The target is UDP-N-acetylenolpyruvoylglucosamine reductase from Oceanobacillus.

Target sequence, possibly a single domain: MKISSDILTPRDGNLKRPSQTNNASFQNLVQTQSEQLKTQEFTQMVKQITEQGDKLSRYRSFRELVKFKRMVKGFLEKATSEGYLLEKKQSFGMQGSRQLSTVKIIDEKIAKLAEDLMDEEKKTIDILGLIGEIKGLLVNIYT

Starting antibody Fv, with heavy chain (HC) and light chain (LC) each numbered sequentially: VH: QVQLVQSGAEVKKPGSSVKVSCKASGYDFTGYAIHWVRQAPGQGLEWMGWIELDPEETQYNEKFKGRVTITADKSTSTAYMELSSLRSEDTAVYYCARDSPGKEYWGQGTTVTVSS VL: DIQMTQSPSSLSASVGDRVTITCKASQNIDNELAWYQQKPGKAPKSLISSASTLQSGVPSRFSGSGSGTDFTLTISSLQPEDFATYFCQQYYDDHYTFGQGTKVEIK

This is the structural model for those sequences.
């Protein structure tokens, strides 16, 4: 039984149907607040990832690299669960086609990041640049 | 050019403390974490903890619970590991190492012998 | 704590042999695993990180593979300088742990 829908639908004389603007305005308000909360969550996750990336650029340790990778993986998992990315199972349902996705590109850049952190000739600015590329890809997922 | 030079061997009595130093040179000391690892005779490697310097943070292996303290002096580029309430099973070679996924640099090791 | 179990604990081999050492983690550690070589009286030397990435200056006869819980270090053609003890190490969590070591001895 759709209690909230029934409650919100007025039963006037039907001389003039309730404005689509009235129902659309309420539904738009609920959808907008939900979308704003999701956007705030993703924006906060990107902020935390950026802060971890800055720390990783200062401390090129296994520990800080693993923390950065986990934060990015956590972001991607949430984006999948919220419908911004396709699930792995849906991608494999297109047999014989490997979708080059934003997720694959991000994984490749994380592998490159790990490789560059091992290269003593790579400077902090190079590391921060690659982290910035990853950040940009993450932002593009939910915006 | 990166070097980690540790203090010399120590012989200690049970119940006392030891403080091992690890002087770093050839790199920006505050830019890398230092971790400490020990190796008892004929045994494997055992991680003791790490320190980062900017800001200062530490993490310890709970096995040592309250007996290990890791510190650093930025002005001398020196890290320290202090182990208190020494027991005979603490007899080991103690290493400091720069924690880096690239090229790791290890100190030469400091032998600590705990005997009556 | 994440337990790291190496196999075998020791082995005897001849120059030119192919040597395989395994390391099993008590839980998934993705690819966050390093391999070290240690000679008597010396500090450990890093060989491999991220399960399969060879460190600079390490001969190409060394290779690593695996992900999740099962990892392998392979020496394709053993050389005299490769007689040493080998350790795996996980860095998946904040509490690093090492395997107990595998001693590679001359036959």
């Amino acid at each position: 039984m759709k209690i909230s829908s029934d409650i919100l639908t007025p039963r006037d004389g039907n001389l003039k149907r309730p404005s689509q603007t009235n129902n659309a305005s309420f539904q738009n308000l609920v959808q907008t607040q939900s979308e704003q909360l999701k956007t705030q969550e993703f924006t906060q996750m990107v902020k935390q990832i950026t802060e971890q990336g800055d720390k990783l650029s200062r401390y090129r340790s296994f520990r800080e690299l693993v923390k950065f990778k986990r934060m990015v993986k956590g972001f991607l998992e949430k984006a999948t669960s919220e419908g911004y990315l396709l699930e792995k199972k849906q991608s494999f349902g297109m047999q014989g086609s490997r979708q080059l996705s934003t997720v694959k590109i991000i994984d490749e850049k994380i592998a490159k990041l790990a490789e560059d952190l091992m290269d003593e000739e790579k400077k902090t600015i190079d590391i921060l640049g690659l982290i910035g590329e990853i950040k940009g890809l993450l932002v593009n997922i939910y915006t | 050019q990166v070097q980690l030079v540790q203090s010399g061997a120590e012989v200690k009595k049970p119940g006392s403390s030891v403080k091992v130093s690890c002087k770093a040179s050839g790199y920006d000391f505050t830019g890398y974490a230092i971790h400490w690892v020990r190796q008892a005779p004929g045994q494997g490697l055992e991680w003791m903890g790490w320190i980062e310097l900017d800001p200062e943070e530490t993490q310890y292996n709970e096995k040592f619970k309250g007996r290990v303290t890791i510190t650093a002096d930025k002005s001398t580029s020196t890290a320290y590991m202090e182990l208190s309430s020494l027991r005979s099973e603490d007899t080991a070679v103690y290493y400091c190492a720069r924690d880096s996924p690239g090229k790791e640099y290890w100190g030469q090791g400091t032998t600590v012998t705990v005997s009556s | 704590d994440i337990q790291m179990t190496q196999s075998p604990s020791s082995l005897s081999a001849s120059v030119g042999d192919r040597v395989t050492i395994t390391c099993k983690a008590s839980q998934n550690i993705d690819n966050e695993l390093a391999w070290y070589q240690q000679k008597p009286g010396k500090a450990p030397k890093s060989l491999i990180s991220s399960a399969s990435t060879l460190q600079s200056g390490v001969p190409s006869r060394f290779s690593g593979s695996g992900s999740g819980t099962d990892f392998t270090l392979t020496i394709s053609s053993l050389q005299p300088e490769d007689f040493a003890t080998y350790f795996c190490q996980q860095y998946y969590d904040d509490h690093y742990t090492f395997g107990q070591g595998t001693k590679v001895e001359i036959k």

Every structure and effect described here comes from computational prediction, not from measurement.

The first variant carries LC Y91W and is predicted to associate with the target far less readily than the starting design, our first incumbent. LC Tyr91, in CDR-L3, packs against target Phe62 and Val66. With tryptophan there, no reliable binding arrangement emerges. The larger indole ring may not fit the space beside these hydrophobic residues.

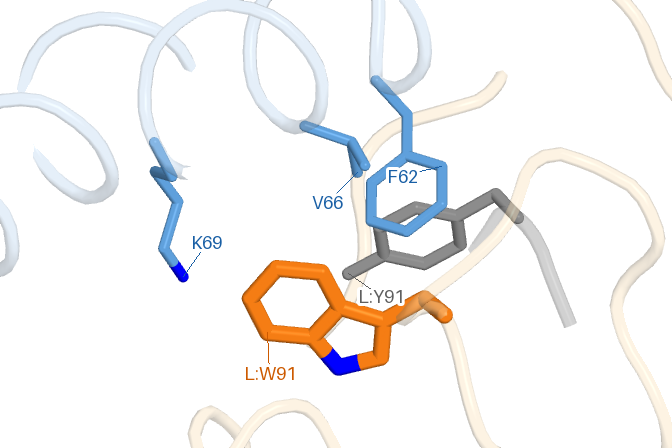
LC Y91W near target Phe62, Val66 and Lys69, with the old side chain gray, the new one orange and target residues blue. Only one of the repeated predictions is pictured each time, with dashes for its possible hydrogen bonds; the discussion ignores those that don't recur across predictions.

With HC K103D, the binder is expected to grip the target much more weakly. HC Lys103, in CDR-H3, only grazes target Glu120, and the aspartate variant has no dependable pose. Reversing the charge near a glutamate could introduce repulsion, although so faint an original contact hardly explains the size of the loss.

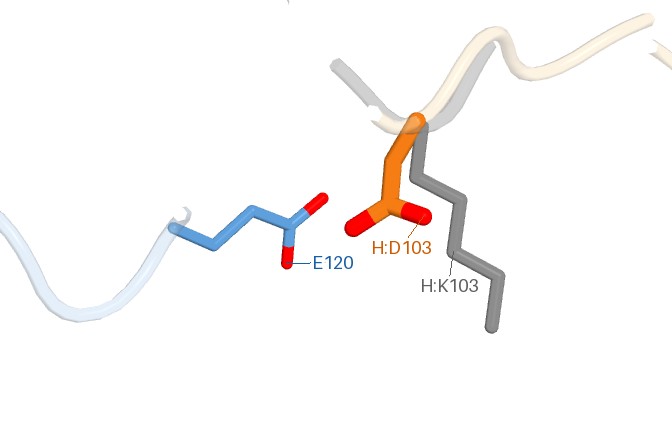
HC K103D, overlaid on the incumbent's pose, with target Glu120.

Introducing HC Y105F leaves predicted affinity essentially unchanged. Tyrosine and phenylalanine at this CDR-H3 position both make only glancing contact with target Glu120, so the hydroxyl appears dispensable. The substitution is not retained.

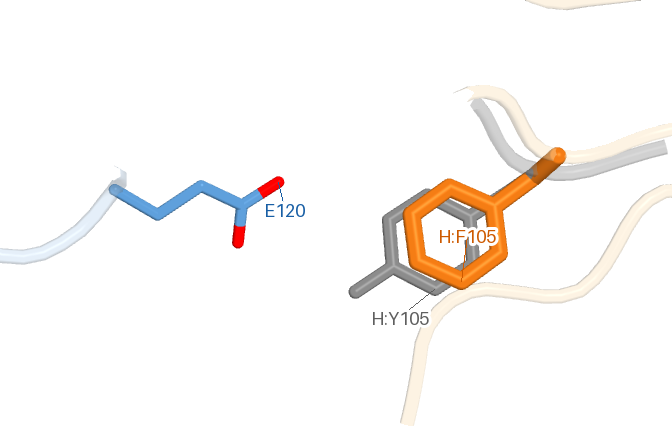
HC Y105F with target Glu120.

A variant combining HC D99N and LC Y92H is modelled as associating far less readily. In the incumbent, HC Asp99 of CDR-H3 rests against target Ser61, while LC Tyr92 of CDR-L3 packs against target Arg70 and shares a backbone hydrogen bond with it. The variant cannot be placed with confidence. Either the lost charge or the smaller ring could be responsible.

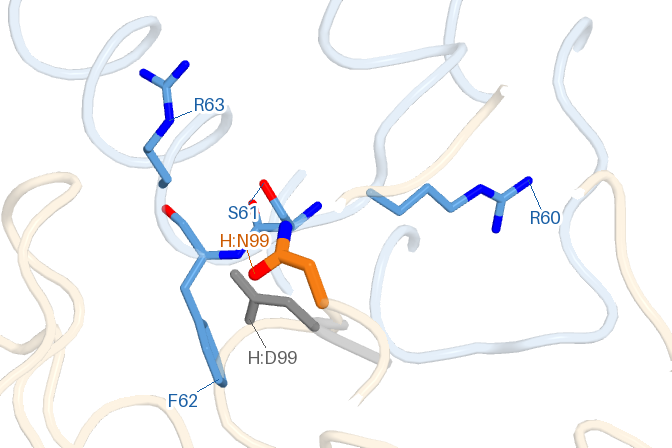
HC D99N, overlaid on the incumbent's pose, with target Arg60, Ser61, Phe62 and Arg63.

With HC W50F and LC Y91I together, the predicted grip is weaker. HC Trp50, in CDR-H2, lies against target Arg63, and LC Tyr91 covers target Phe62 and Val66. Both replacements are smaller and may leave these surfaces poorly covered, but the variant's pose is too uncertain to show this, and the two effects cannot be separated.

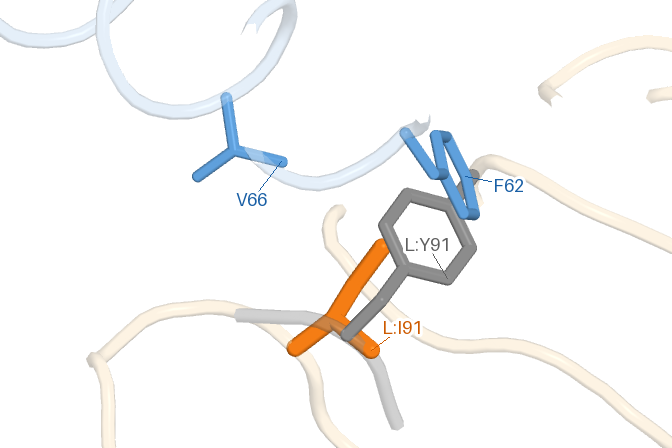
LC Y91I with target Phe62 and Val66.

Introducing HC Y105F alongside LC D30R lowers predicted affinity. No convincing pose is found. Because HC Y105F alone makes little difference, suspicion falls on LC D30R in CDR-L1. The aspartate forms a salt bridge with target Lys73, whereas arginine would bring a positive charge to an already basic helix face.

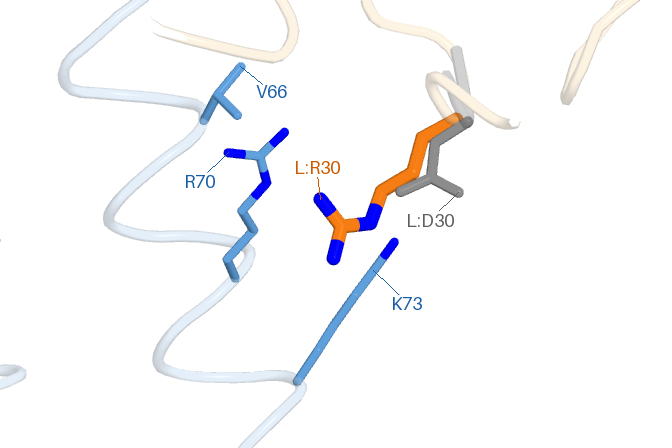
LC D30R, overlaid on the incumbent's pose, with target Val66, Arg70 and Lys73.

The variant carrying HC P101L and LC Y91R is predicted to associate far more readily, and it becomes the incumbent. HC Pro101, in CDR-H3, packs against target Arg60, Ser61, Phe62 and Met118. Leucine keeps these contacts, reaches target Leu65 and Leu117 as well, and forms a backbone-to-backbone hydrogen bond with Arg60. Unlike proline, leucine has an amide hydrogen to donate, and its branched side chain suits this hydrophobic patch. LC Arg91 still lies against target Phe62 but gives up Val66.

The binder also shifts on the target. HC Asp28 and Tyr32 now engage target Tyr59 as HC Glu52 and Leu53 release it, and Glu52 loses its salt bridge to target Lys55. The leucine's new contacts are an attractive explanation for the gain, but neither substitution is tested alone, so the credit belongs to the pair.

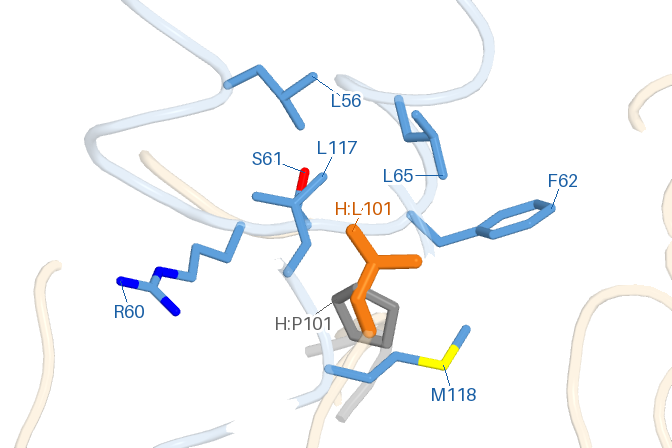
HC P101L among target Leu56, Arg60, Ser61, Phe62, Leu65, Leu117 and Met118.

With HC E52Y added to the new incumbent, the modelled grip is much weaker. HC Glu52, in CDR-H2, forms salt bridges with target Arg63 and Lys67. Tyrosine instead packs against target Lys55 and Glu64, hydrogen bonding to the latter. The pose shifts, and HC Asp28 and Tyr32 lose target Tyr59. Salt bridges gained elsewhere apparently do not make up for these losses.

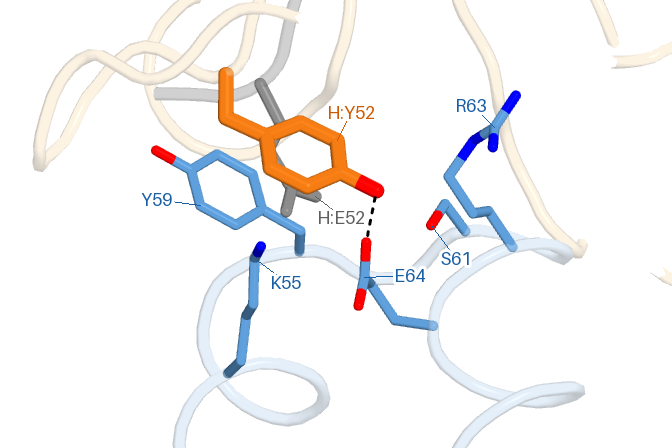
HC E52Y, with the incumbent overlaid on the new pose, near target Lys55, Tyr59, Ser61, Arg63 and Glu64.

Introducing LC R91Q sharply reduces predicted affinity. Glutamine touches target Phe62 just as arginine does, while nearby LC Tyr96 loses Phe62 and LC Ser49 trades target Met118 for it. A guanidinium group can interact favorably with an aromatic ring, which may explain the preference for arginine, though the contacts alone do not establish this.

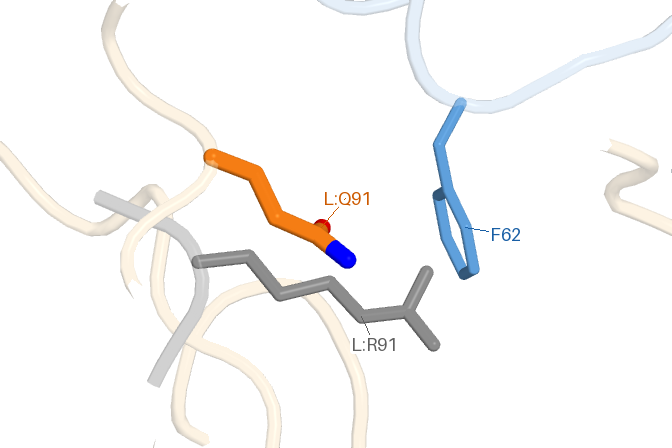
LC R91Q with target Phe62.

The HC D54W variant is expected to associate far less readily. HC Asp54, in CDR-H2, holds target Lys55 through a salt bridge and a backbone hydrogen bond. Tryptophan gives up both and settles against target Arg58 and Tyr59. The binder moves, again separating HC Asp28 and Tyr32 from Tyr59, which suggests that the bulky ring disrupts the existing fit.

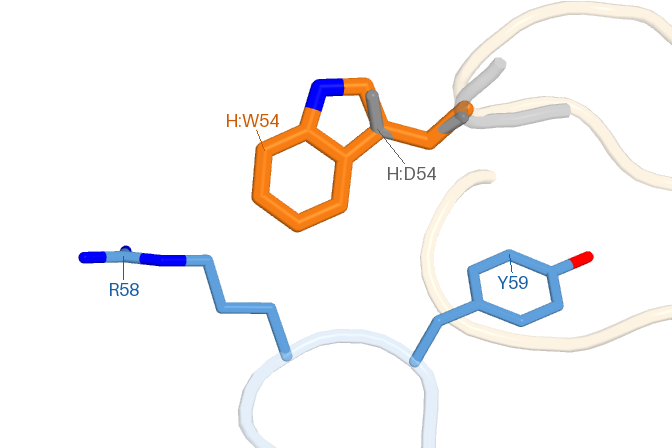
HC D54W, with the incumbent overlaid on the new pose, near target Arg58 and Tyr59.

With LC D94S, the binder has a much poorer predicted grip. LC Asp94, in CDR-L3, forms salt bridges with target Arg63 and Arg70, whereas serine makes no lasting contact. A short, neutral hydroxyl appears to be no substitute for a carboxylate between these arginines.

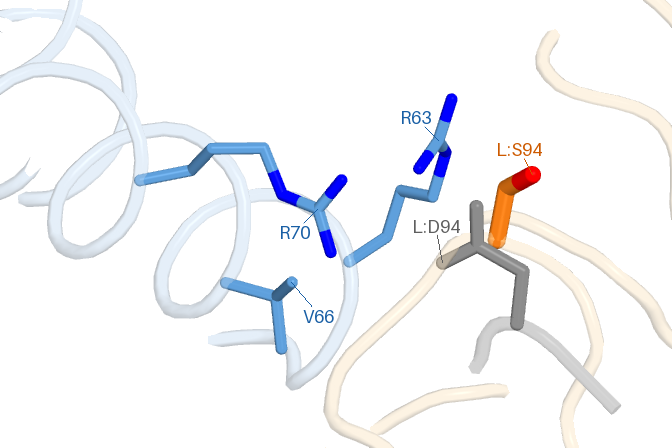
LC D94S with target Arg63, Val66 and Arg70.

Introducing LC S50V raises predicted affinity, and this variant becomes the incumbent. LC Ser50, in CDR-L2, merely brushes target Met118, while valine packs against target Phe62. A small nonpolar side chain plausibly covers the edge of this hydrophobic patch better than a hydroxyl does. Other contacts adjust: LC Asn31 gains a hydrogen bond to target Lys69 and LC Glu32 packs against target Val66, while LC Asp94 loses its salt bridge to target Arg70.

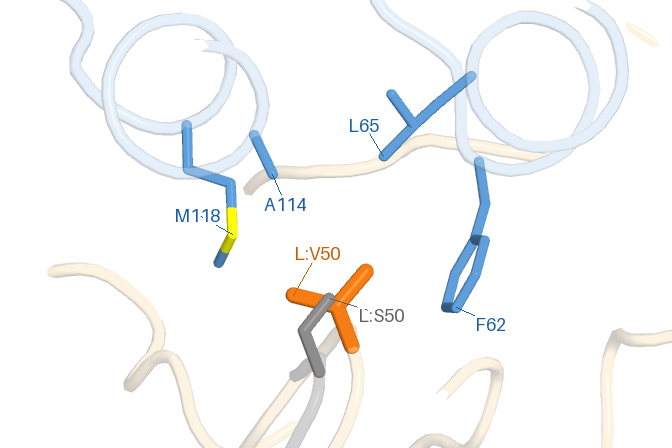
LC S50V with target Phe62, Leu65, Ala114 and Met118.

The HC G31A variant is modelled as associating less readily. HC Gly31, in CDR-H1, scarcely reaches target Tyr59. Alanine packs against that ring, but HC Asp28 loses both its hydrogen bond and its packing there. The added methyl group seems to displace a more useful interaction than it supplies.

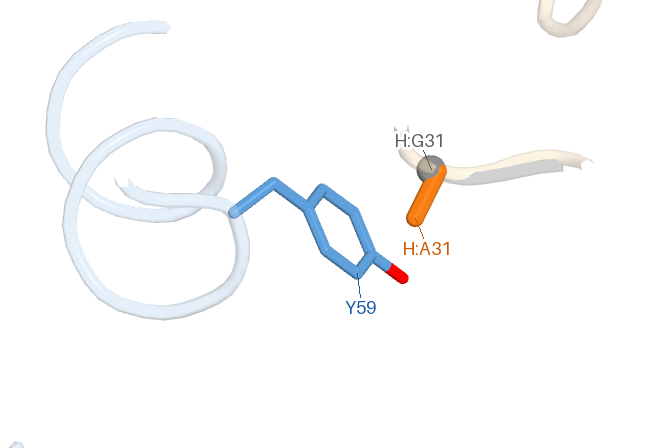
HC G31A with target Tyr59.

With HC E52Q and HC D99H, the computed grip is far weaker. Gln52 keeps a hydrogen bond to target Arg63 but cannot form the glutamate's salt bridges to Arg63 and Lys67. Asp99 packs against Arg63 and hydrogen bonds to its backbone, whereas His99 lies against target Phe62. HC Asp28 also loses target Tyr59. Removing two acids beside a basic surface probably costs more than is gained by relieving the repulsion between Glu52 and target Glu64, but their separate contributions are unknown.

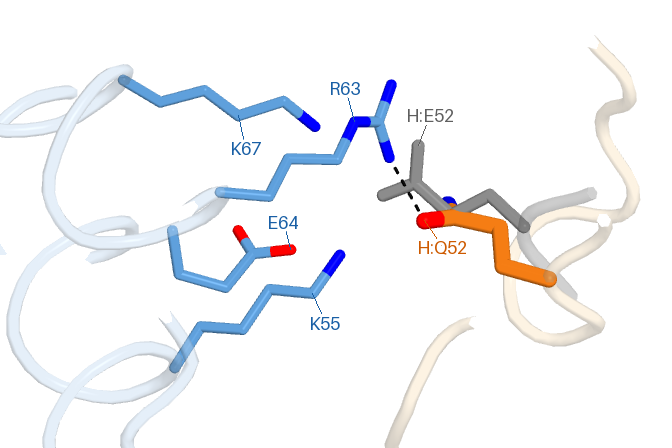
HC E52Q with target Lys55, Arg63, Glu64 and Lys67.

Introducing LC E32W and LC S49V greatly decreases predicted affinity. LC Glu32, in CDR-L1, packs against target Val66 and forms salt bridges with target Lys69 and Arg70. Tryptophan exchanges these for packing on Phe62, Leu65 and Lys69. At framework position 49, valine contacts target Phe62 and Met118 just as serine does. LC Thr53, Gln55 and Tyr92 also lose packing contacts. The missing salt bridges are a likely cause, although the valine cannot be excluded.

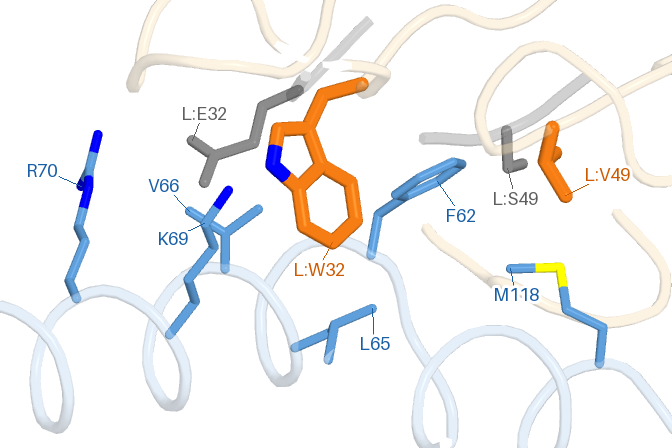
LC E32W and LC S49V with target Phe62, Leu65, Val66, Lys69, Arg70 and Met118.

The HC E57D variant is predicted to associate about as readily as the incumbent and is not carried forward. Both acids at this CDR-H2 position sit at the fringe of target Arg63, so shortening the side chain while keeping its charge seems to matter little.

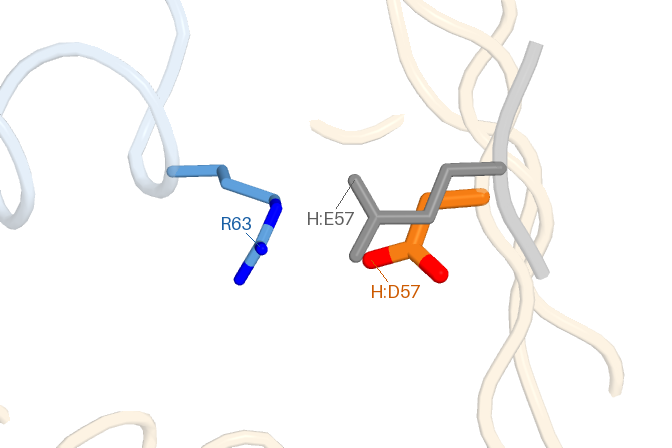
HC E57D with target Arg63.

With LC Y96R, the binder is expected to grip the target far less well. Neither tyrosine nor arginine at this CDR-L3 position makes more than marginal contact with target Arg63, so direct contacts explain little. Elsewhere, HC Leu101 loses target Met118 and LC Glu32 loses its salt bridge to target Arg70. A new positive charge near Arg63, or the loss of a supporting ring, may unsettle the neighboring loops.

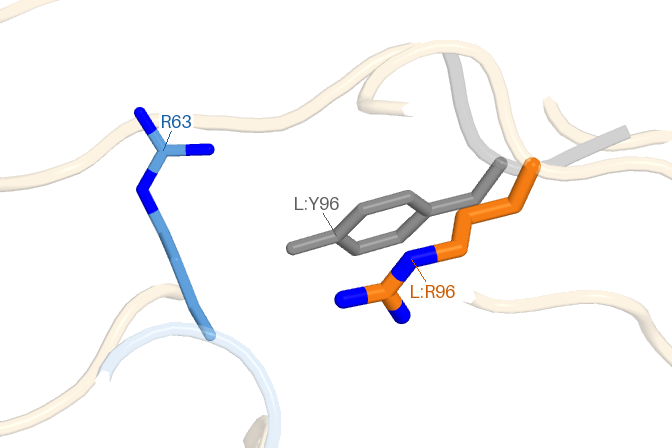
LC Y96R with target Arg63.

The best design overall carries HC P101L, LC Y91R and LC S50V. It has a confidently modelled interface and is predicted to bind far better than the starting design.

Final sequence: VH: QVQLVQSGAEVKKPGSSVKVSCKASGYDFTGYAIHWVRQAPGQGLEWMGWIELDPEETQYNEKFKGRVTITADKSTSTAYMELSSLRSEDTAVYYCARDSLGKEYWGQGTTVTVSS VL: DIQMTQSPSSLSASVGDRVTITCKASQNIDNELAWYQQKPGKAPKSLISVASTLQSGVPSRFSGSGSGTDFTLTISSLQPEDFATYFCQQRYDDHYTFGQGTKVEIK

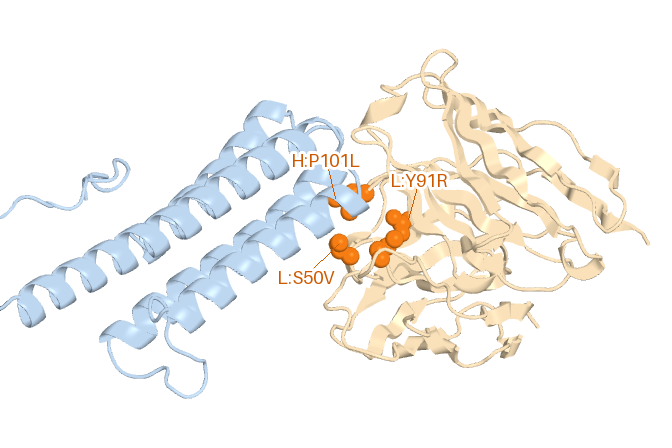
The final complex, with the target pale blue, the binder pale orange and the side chains that differ from the start shown as orange spheres.

The predictions favor a binder that covers the target's hydrophobic patch and meets the neighboring basic residues with acids. For the patch formed by target Phe62, Leu65, Leu117 and Met118, they favor leucine at HC 101 together with arginine at LC 91, and valine at LC 50. For target Arg63, Lys67, Lys69 and Arg70, they favor carboxylates at HC 52, LC 94 and probably LC 32. Aspartate is also preferred at HC 54, near target Lys55, and is worth keeping at HC 99 and LC 30, although those two are only changed in pairs. Target Tyr59 is best left to HC Asp28 and Tyr32, with glycine at HC 31 leaving them room.

The predictions disfavor replacing interface acids with neutral or bulky residues, placing arginine at LC 96 or aspartate at HC 103, and using tryptophan or glutamine at LC 91. Conservative substitutions at the peripheral positions HC 57 and HC 105 are tolerated but bring no predicted gain.